Biochemist: What is the target, and where does the binder sit?

Structural biologist: It is the C-terminal domain-containing protein of phospholipase C-beta from Boreoeutheria, possibly one domain of the full chain. The enzyme family cleaves a membrane lipid to relay signals. The structures and binding effects we discuss are all computed; none is measured.
Target sequence: MKDLVKRHHKKTAELLKEHTTKYNEIQNDYLRRRAALEKSAKKDSKKKSEPSSPDHGSTAIEQDLAALDAEMTQKLIDLKDKQQQQLLNLRQEQYYSEKYQKREHIKLLIQKLTDVAEECQNNQLKKLKEICEKEKKELKKKMDKKRQEKITEAKSKDKSQMEEEKTEMIRSYIQEVVQYIKRLEEAQSKRQEKLVEKHKEIRQQILEEKPKVNGAK

Biochemist: The binder is a 67-residue minibinder.
Starting sequence: KKFIESAKSLIKFLLYLKAESGDDDDDGKFFSKLRKIFMQAISSFSVFFDDDDEDELKEILKILKKF

Structure prediction before any mutation:
């Protein structure tokens, strides 16, 4: 935006310099032509050498100077109108060019924000799944270790104990394991649901900033 | 990885636009809103970063706080 605005200011300054140059050319041409008319009138007055003919000099030179002045006045009016229109056209082009660039920059900024959010969210989901798998593996390891401890405990007991008691001890432990796994999976599911809901909120916030909804931006 | 590159690209472009915009209050409010959205997207993310990327993310967050 500043670089475009600087280029626009430079172009406007160049146009104004061209306007001044053209004005000076017209003015210099006028001065040169006026001087030539006055020199010609002086030559005619000297050539006649008669002071008794006042109508002769004043009528001819006054008509020539009046015609030159009228020509100059019309040239300056025409120049002013042309230059004002050039400047208005340039300013209008610059105004719309700056507005368009700002709109395109906002579109690009929103696209970059969308891309970052999507990559962030995909990485978060991937990492959460990895953490959940590690948690499941750790739970299974602990349960297997505890199961081996229960088997060792059962073997160290007196042989007079009934096989039914040993079977029930293992069955009760298996049921406990199933409940631990269920609780872990419920907690993991709740964590994922919270993450997805946060992702949805962020995507909605970005959508609200898109230029299509705010065409004036 | 790709996230860090994308975040750096966004930060470079955001800083570029802020420098080009000058001191316009309406532009400043818009950039502040986008900064907040970006911070929200990243802040819930910090728990899940690998150690290699964590230092880069912290630096990006420091830059964003100075906005």
């Amino acid at each position: 935006m500043k670089d475009l605005v600087k280029r626009h200011h430079k172009k406007t300054a160049e146009l104004l310099k061209e306007h001044t140059t053209k004005y000076n050319e017209i003015q210099n041409d006028y001065l040169r032509r006026r001087a030539a008319l006055e020199k010609s009138a002086k030559k005619d007055s000297k050539k006649k050498s008669e002071p008794s003919s006042p109508d002769h000099g004043s009528t001819a030179i006054e008509q020539d100077l009046a015609a030159l002045d009228a020509e100059m006045t019309q040239k300056l009016i025409d120049l002013k109108d042309k230059q004002q229109q050039q400047l208005l056209n340039l300013r209008q082009e610059q105004y719309y060019s700056e507005k368009y660039q700002k709109r395109e920059h906002i579109k690009l900024l929103i696209q970059k924000l969308t891309d970052v959010a999507e990559e962030c969210q995909n990485n978060q989901l991937k990492k959460l799944k990895e953490i959940c798998e590690k948690e499941k593996k750790e739970l299974k390891k602990k349960m297997d270790k505890k199961r081996q401890e229960k088997i060792t405990e059962a073997k160290s007991k007196d042989k007079s104990q009934m096989e039914e008691e040993k079977t029930e001890m293992i069955r009760s432990y298996i049921q406990e394991v199933v409940q631990y796994i269920k609780r872990l999976e419920e907690a993991q599911s709740k964590r994922q649901e919270k993450l997805v809901e946060k992702h949805k909120e962020i995507r909605q916030q970005i959508l609200e900033e898109k230029p299509k909804v705010n065409g004036a931006k | 990885k790709k996230f860090i590159e994308s975040a750096k690209s966004l930060i470079k472009f955001l800083l570029y636009l802020k420098a080009e915009s000058g001191d316009d209050d309406d532009d400043g409010k818009f950039f502040s809103k986008l900064r907040k959205i970006f911070m929200q997207a990243i802040s819930s993310f910090s728990v899940f970063f690998d150690d290699d990327d964590e230092d880069e993310l912290k630096e990006i967050l420091k830059i964003l706080k100075k906005f």

Structural biologist: Its site is mostly helical. Target residues L108, L109, L113, V116, I202 and I206 offer greasy surface, edged by charged and polar ones such as K102, K112, E119, Q124, K127 and E209. The chain's start, M1 to D3, also contributes.

Biochemist: Take S6→T, E20→R and D50→T together. In the parent, S6 hydrogen-bonds to target E119, E20 to the backbone of M1, and D50 forms a salt bridge with K127.

Structural biologist: Predicted binding is much weaker, so the parent stays. The model no longer places the binder reliably, leaving no new contacts to read. Losing the negative charge opposite K127 may contribute, but the three swaps can't be separated.

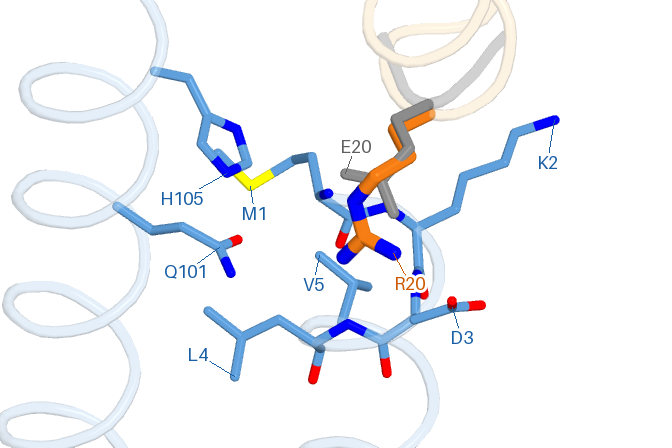
E20→R laid onto the parent's pose, near target residues M1, K2 and H105, with the old side chain gray, the new one orange and the target's residues blue. Each close-up shows one of several predicted models, with close polar atoms joined by dashes; the text counts only contacts that most of the models share.

Biochemist: Next, F13→M, S44→Q and F45→Q. F13 packs against H105, L108, L109 and K112; S44 makes a backbone hydrogen bond to Q124, and F45 packs on Q124.

Structural biologist: The calculation favors this design, which becomes the parent. M13 keeps L109, Q44 only grazes Q124, and Q45 reaches both C120 and Q124. Perhaps a polar side chain suits the surroundings of Q124 better than an aromatic ring, though no single swap can be credited.

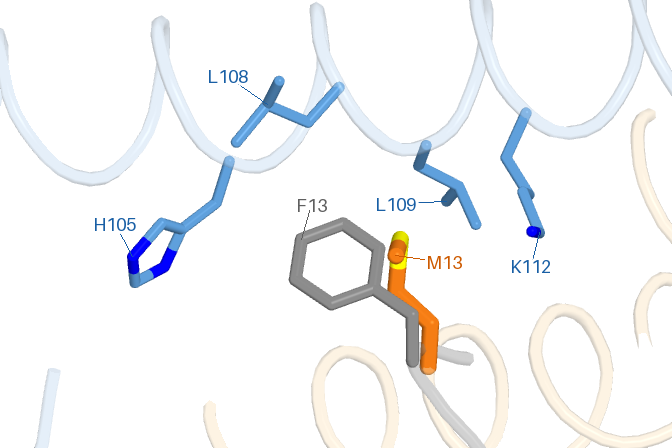
F13→M beside target residues H105, L108, L109 and K112.

Biochemist: From there, S6→P, F31→K and F48→Y. S6 now makes only slight contact with K112, V116 and E119. F31 packs on L109, and F48 on Q124, K127, L128 and I131.

Structural biologist: That is strongly disfavored, and the parent is kept. No dependable pose emerges. A plausible factor is F31→K, which puts a charge where a greasy ring meets a leucine, but proline in a helix is also a risk.

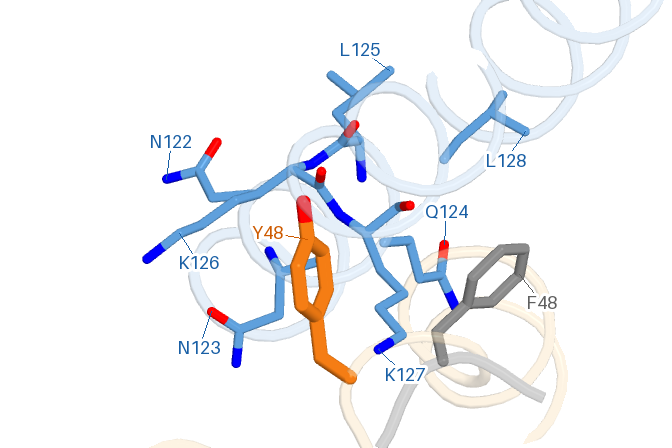
F48→Y laid onto the parent's pose, near target residues Q124, K127 and L128.

Biochemist: What about F31→L with L34→V? F31 sits on L109, while L34 touches L109 and E209.

Structural biologist: Predicted binding is stronger, and both swaps carry forward. L31 now barely meets L109, and V34 keeps L109 but not E209. Elsewhere, S9 gains a hydrogen bond to K112 and M13 regains H105. Both positions stay greasy but get smaller, which may let the helices settle differently; the pair is untested singly.

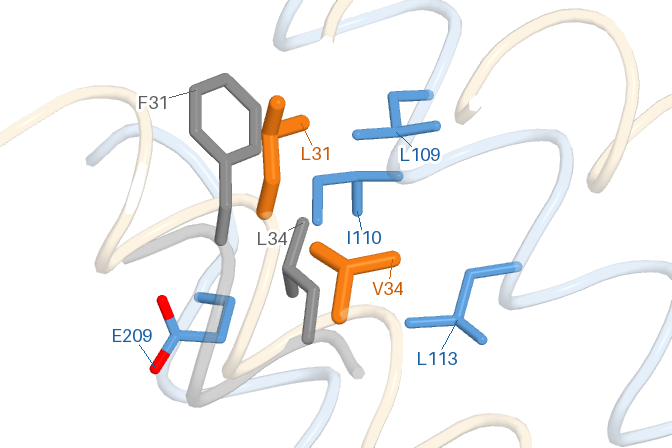
L34→V and F31→L near target residues L109, I110, L113 and E209.

Biochemist: Now L14→K and Q40→E. L14 packs on L109, and Q40 hydrogen-bonds to Q205.

Structural biologist: Much weaker, by the prediction, so neither is kept. The pose is unreliable again. Lysine would bring a charge to a greasy contact, a likely cost, but the effect of Q40→E is tangled up with it.

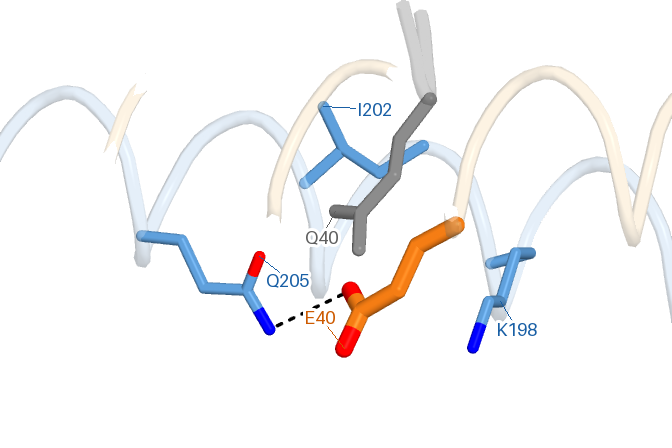
Q40→E near target residues K198, I202 and Q205.

Biochemist: Q40→E comes up again, with V34→Q and I42→A. V34 packs on L109, Q40 still bonds to Q205, and I42 only brushes C120.

Structural biologist: The calculation disfavors this trio heavily too, and the parent holds. With no trustworthy pose, the inference is modest: glutamine is a poorer match than valine for L109. Q40→E is now in two failing groups, but never alone.

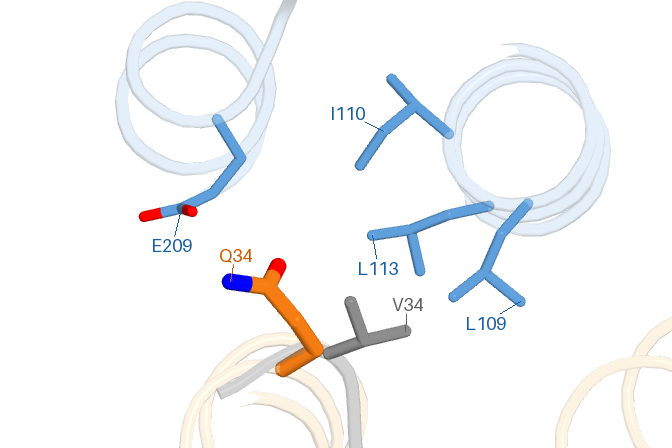
V34→Q laid onto the parent's pose, near target residues L109, I110, L113 and E209.

Biochemist: Consider K1→D and S9→E. K1 packs on E119; S9 hydrogen-bonds to K112.

Structural biologist: Predicted binding is about level, so the parent remains. D1 has no lasting contact, while E9 forms a salt bridge with K112, as opposite charges can. Meanwhile S6 loses V116 and M13 loses H105, which may offset that gain.

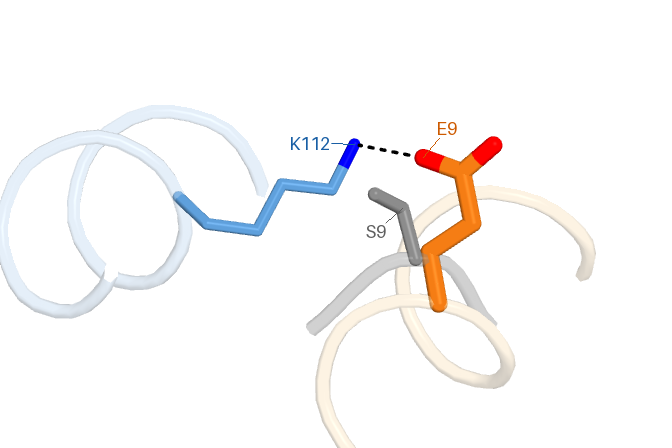
S9→E facing target residue K112.

Biochemist: Then K1→T, L31→I and I37→S. K1 packs on E119, L31 grazes L109, and I37 is buried against L113, Q205 and I206.

Structural biologist: This one falls far behind, and the parent is retained. The binder isn't placed with confidence. I37→S is a reasonable suspect, since a small polar side chain gives up greasy contact with L113 and I206, but the other two came along.

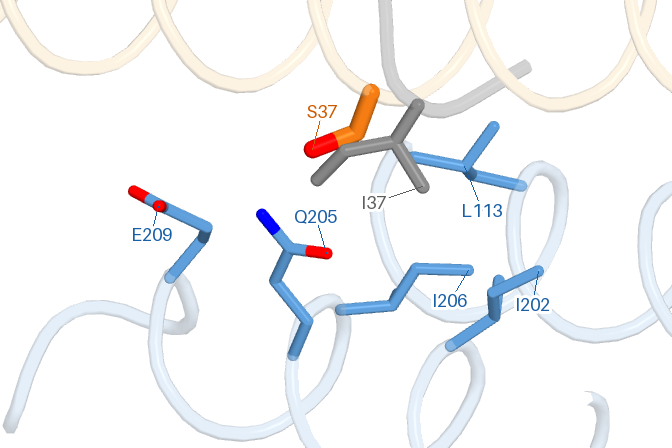
I37→S near target residues L113, I202, Q205 and I206.

Biochemist: K2→R, F3→L and L14→M are gentler. K2 lightly touches E119. F3 packs on V116, E119 and C120 and makes a backbone hydrogen bond to E119; L14 packs on L109.

Structural biologist: The calculation sees no real difference, so they are not adopted. R2 packs on E119, L3 keeps its three packing partners but not the backbone bond, and M14 stays on L109. The greasy character survives at 3 and 14, which fits the flat result. The D50 to K127 salt bridge disappears, without a visible penalty overall.

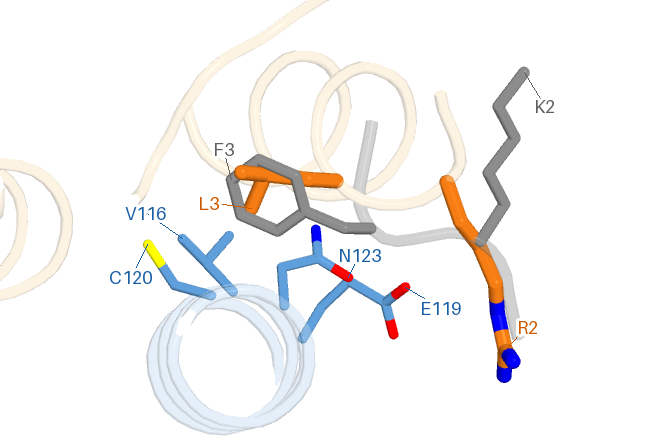
F3→L and K2→R near target residues V116, E119, C120 and N123.

Biochemist: How do E20→Q and S46→L do? E20 hydrogen-bonds to the backbone of M1 and packs on M1 and K2. S46 has no steady contact.

Structural biologist: Nearly identical predicted binding, and the parent stands. Q20 hydrogen-bonds to the backbone of M1, K2 and D3, so an uncharged polar group can serve here. L46 still touches nothing steadily.

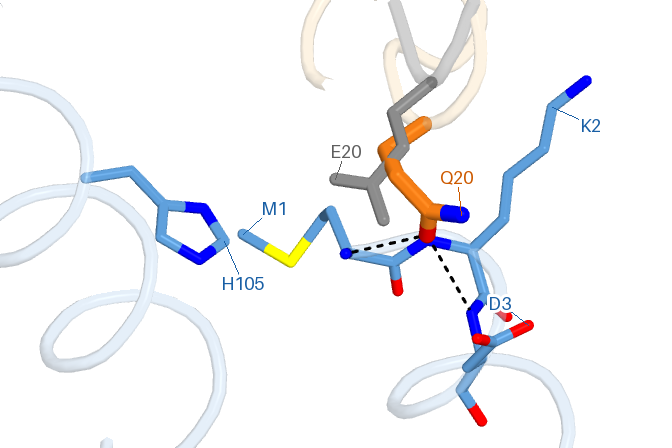
E20→Q near target residues M1, K2, D3 and H105.

Biochemist: And K1→S with V47→P? K1 packs on E119, while V47 has no steady partner.

Structural biologist: No meaningful change, and no new parent. Neither S1 nor P47 holds a steady contact. The loss at K1 appears cheap, and V47 had none to lose.

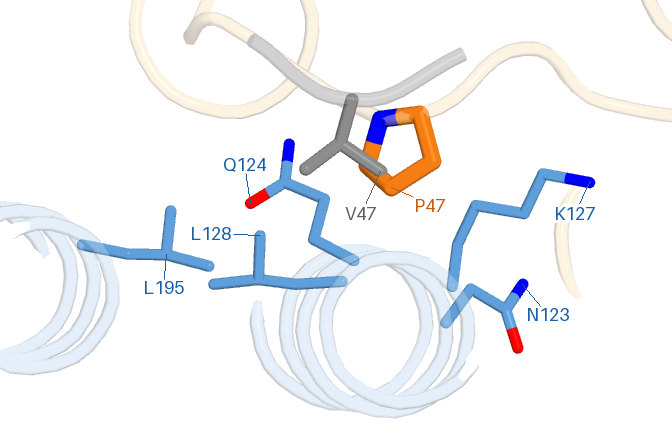
V47→P near target residues N123, Q124, K127 and L128.

Biochemist: Try F3→I, D27→F and A41→I. F3 has the contacts described before, D27 forms a salt bridge with K102, and A41 packs on I202 with a backbone hydrogen bond to Q124.

Structural biologist: Here predicted binding is stronger, and the trio defines the new parent. I3 packs on E119, C120 and N123. F27 trades the salt bridge for packing on M1, K102 and I106. I41 reaches L113, V116, A117, C120 and I202. Added greasy surface at 27 and 41 is the likely benefit, though the shares are unknown.

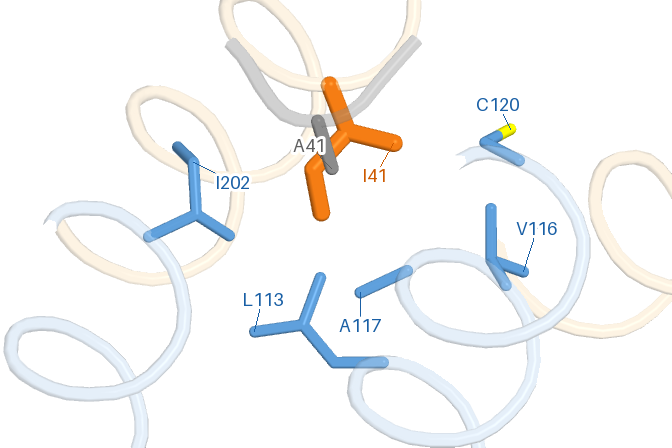
A41→I among target residues L113, V116, A117, C120 and I202.

Biochemist: On that parent, Y16→R and K18→M. Y16 just brushes M1, and K18 contacts nothing steadily.

Structural biologist: The result is a tie, so the parent continues. Neither new residue makes a steady contact. K33 gains a salt bridge with E209, but L10 and L14 lose their packing on L109. Position 16 seems to lie at the edge.

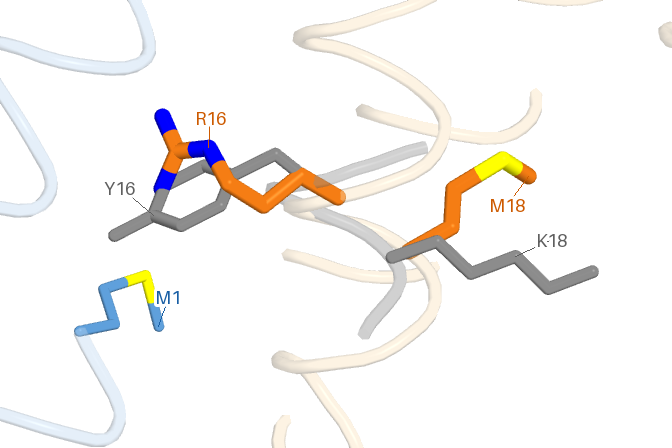
Y16→R and K18→M near target residue M1.

Biochemist: Next come K2→E and E54→K. K2 packs on E119; E54 has no steady contact.

Structural biologist: Predicted binding holds steady, and the parent is unchanged. E2 scarcely meets E119, as expected for two like charges, and K54 finds no partner. Q40 regains its bond to Q205 while I41 loses V116.

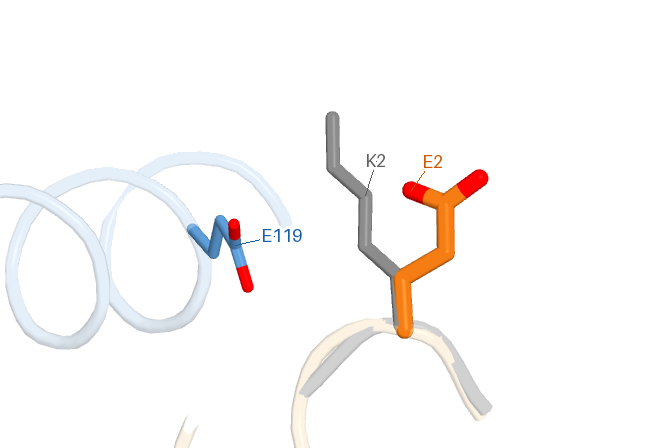
K2→E near target residue E119.

Biochemist: Y16→R returns, now with L17→V. Y16 still brushes M1, and L17 packs on H105 and L109.

Structural biologist: Again the calculation shows no preference, and the parent stays. R16 has no steady contact, but V17 keeps both of L17's partners. A smaller greasy side chain apparently suffices there.

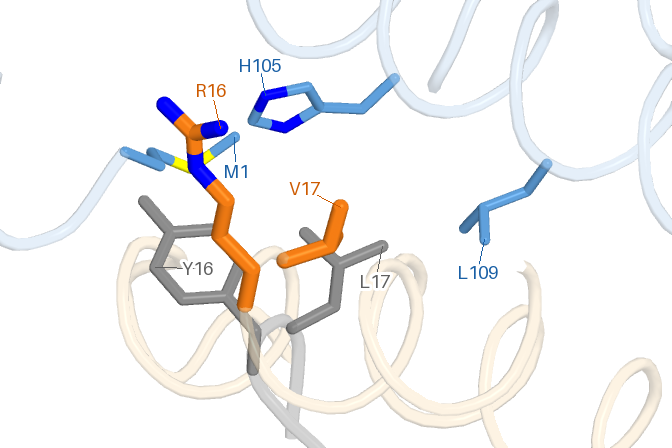
L17→V and Y16→R near target residues M1, H105 and L109.

Biochemist: L17→V also appears with A7→M and F30→I. A7 barely reaches V116, and F30 packs on I106, L109 and I110.

Structural biologist: Comparable to the parent, which is kept. M7 makes slight contact with V116 and C120, V17 adds I106, and I30 shifts to K212 and V213. E20 also gains contacts with K102 and H105, perhaps compensating for what F30 gave up.

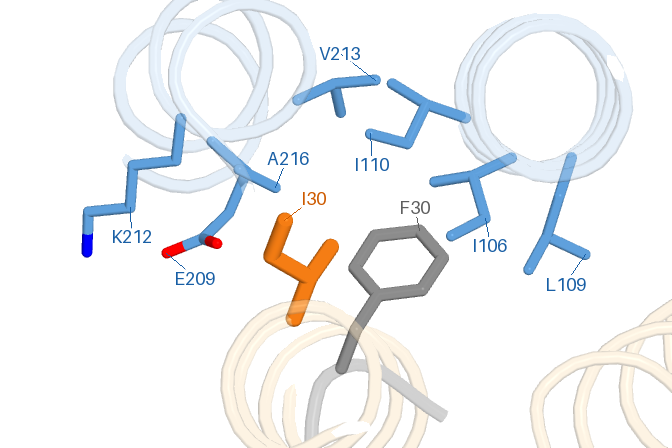
F30→I near target residues I106, L109, I110, K212 and V213.

Biochemist: Finally, K1→S, A7→M and L17→V. K1 has no steady contact in this parent; A7 and L17 are as before.

Structural biologist: Predicted binding stays on par, so nothing carries forward. S1 remains free, M7 now packs on V116, and V17 holds H105 and L109. Against M7's gain, K2 loses E119 and L10 loses L109.

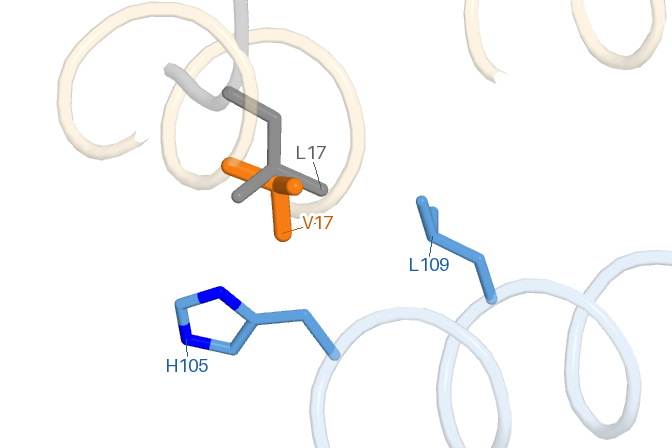
L17→V near target residues H105 and L109.

Biochemist: So which design finishes best?

Structural biologist: The one carrying F3→I, F13→M, D27→F, F31→L, L34→V, A41→I, S44→Q and F45→Q. Its predicted binding is much stronger than the starting design's, with a confidently modelled interface.
Final sequence: KKIIESAKSLIKMLLYLKAESGDDDDFGKFLSKVRKIFMQIISQQSVFFDDDDEDELKEILKILKKF

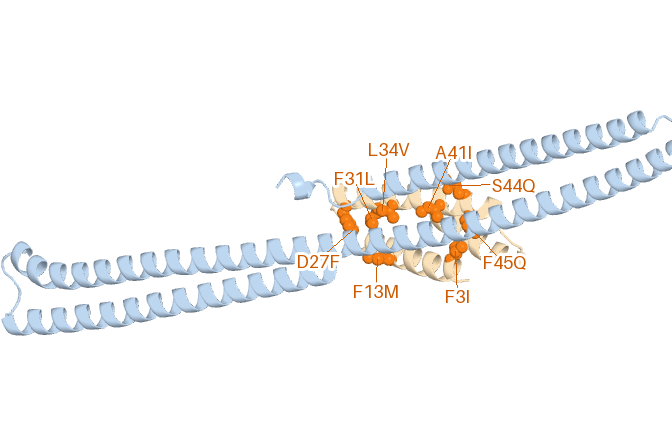
The whole final complex, with the target pale blue, the binder pale orange, and the side chains that differ from the start as orange spheres.

Biochemist: What does this target want from a binder?

Structural biologist: The predictions favor a greasy core. Positions 10, 13, 14, 17, 30, 34, 37 and 41 cover the target's L109, L113 and neighbors. Leucine, valine, isoleucine or methionine serve at several of them, and phenylalanine or isoleucine at 30. Position 3 accepts phenylalanine, leucine or isoleucine, and phenylalanine at 27 belongs to a favored group.

Biochemist: And the polar rim?

Structural biologist: S9 or E9 can engage K112, Q45 reaches N123 and Q124, and E20 or Q20 can hold the target's first residues. D50 pairs with K127, though that salt bridge can vanish without a clear cost.

Biochemist: What should be avoided?

Structural biologist: Be wary of lysine at 14 or 31, glutamine at 34, serine at 37 and glutamate at 40. Each appears only in strongly disfavored groups, so suspicion is fair but proof is lacking. The same caution covers S6→T, S6→P, E20→R, D50→T and F48→Y. Positions 1, 16, 18, 46, 47 and 54 look like poor places to seek gains, since swaps there bring no steady new contact.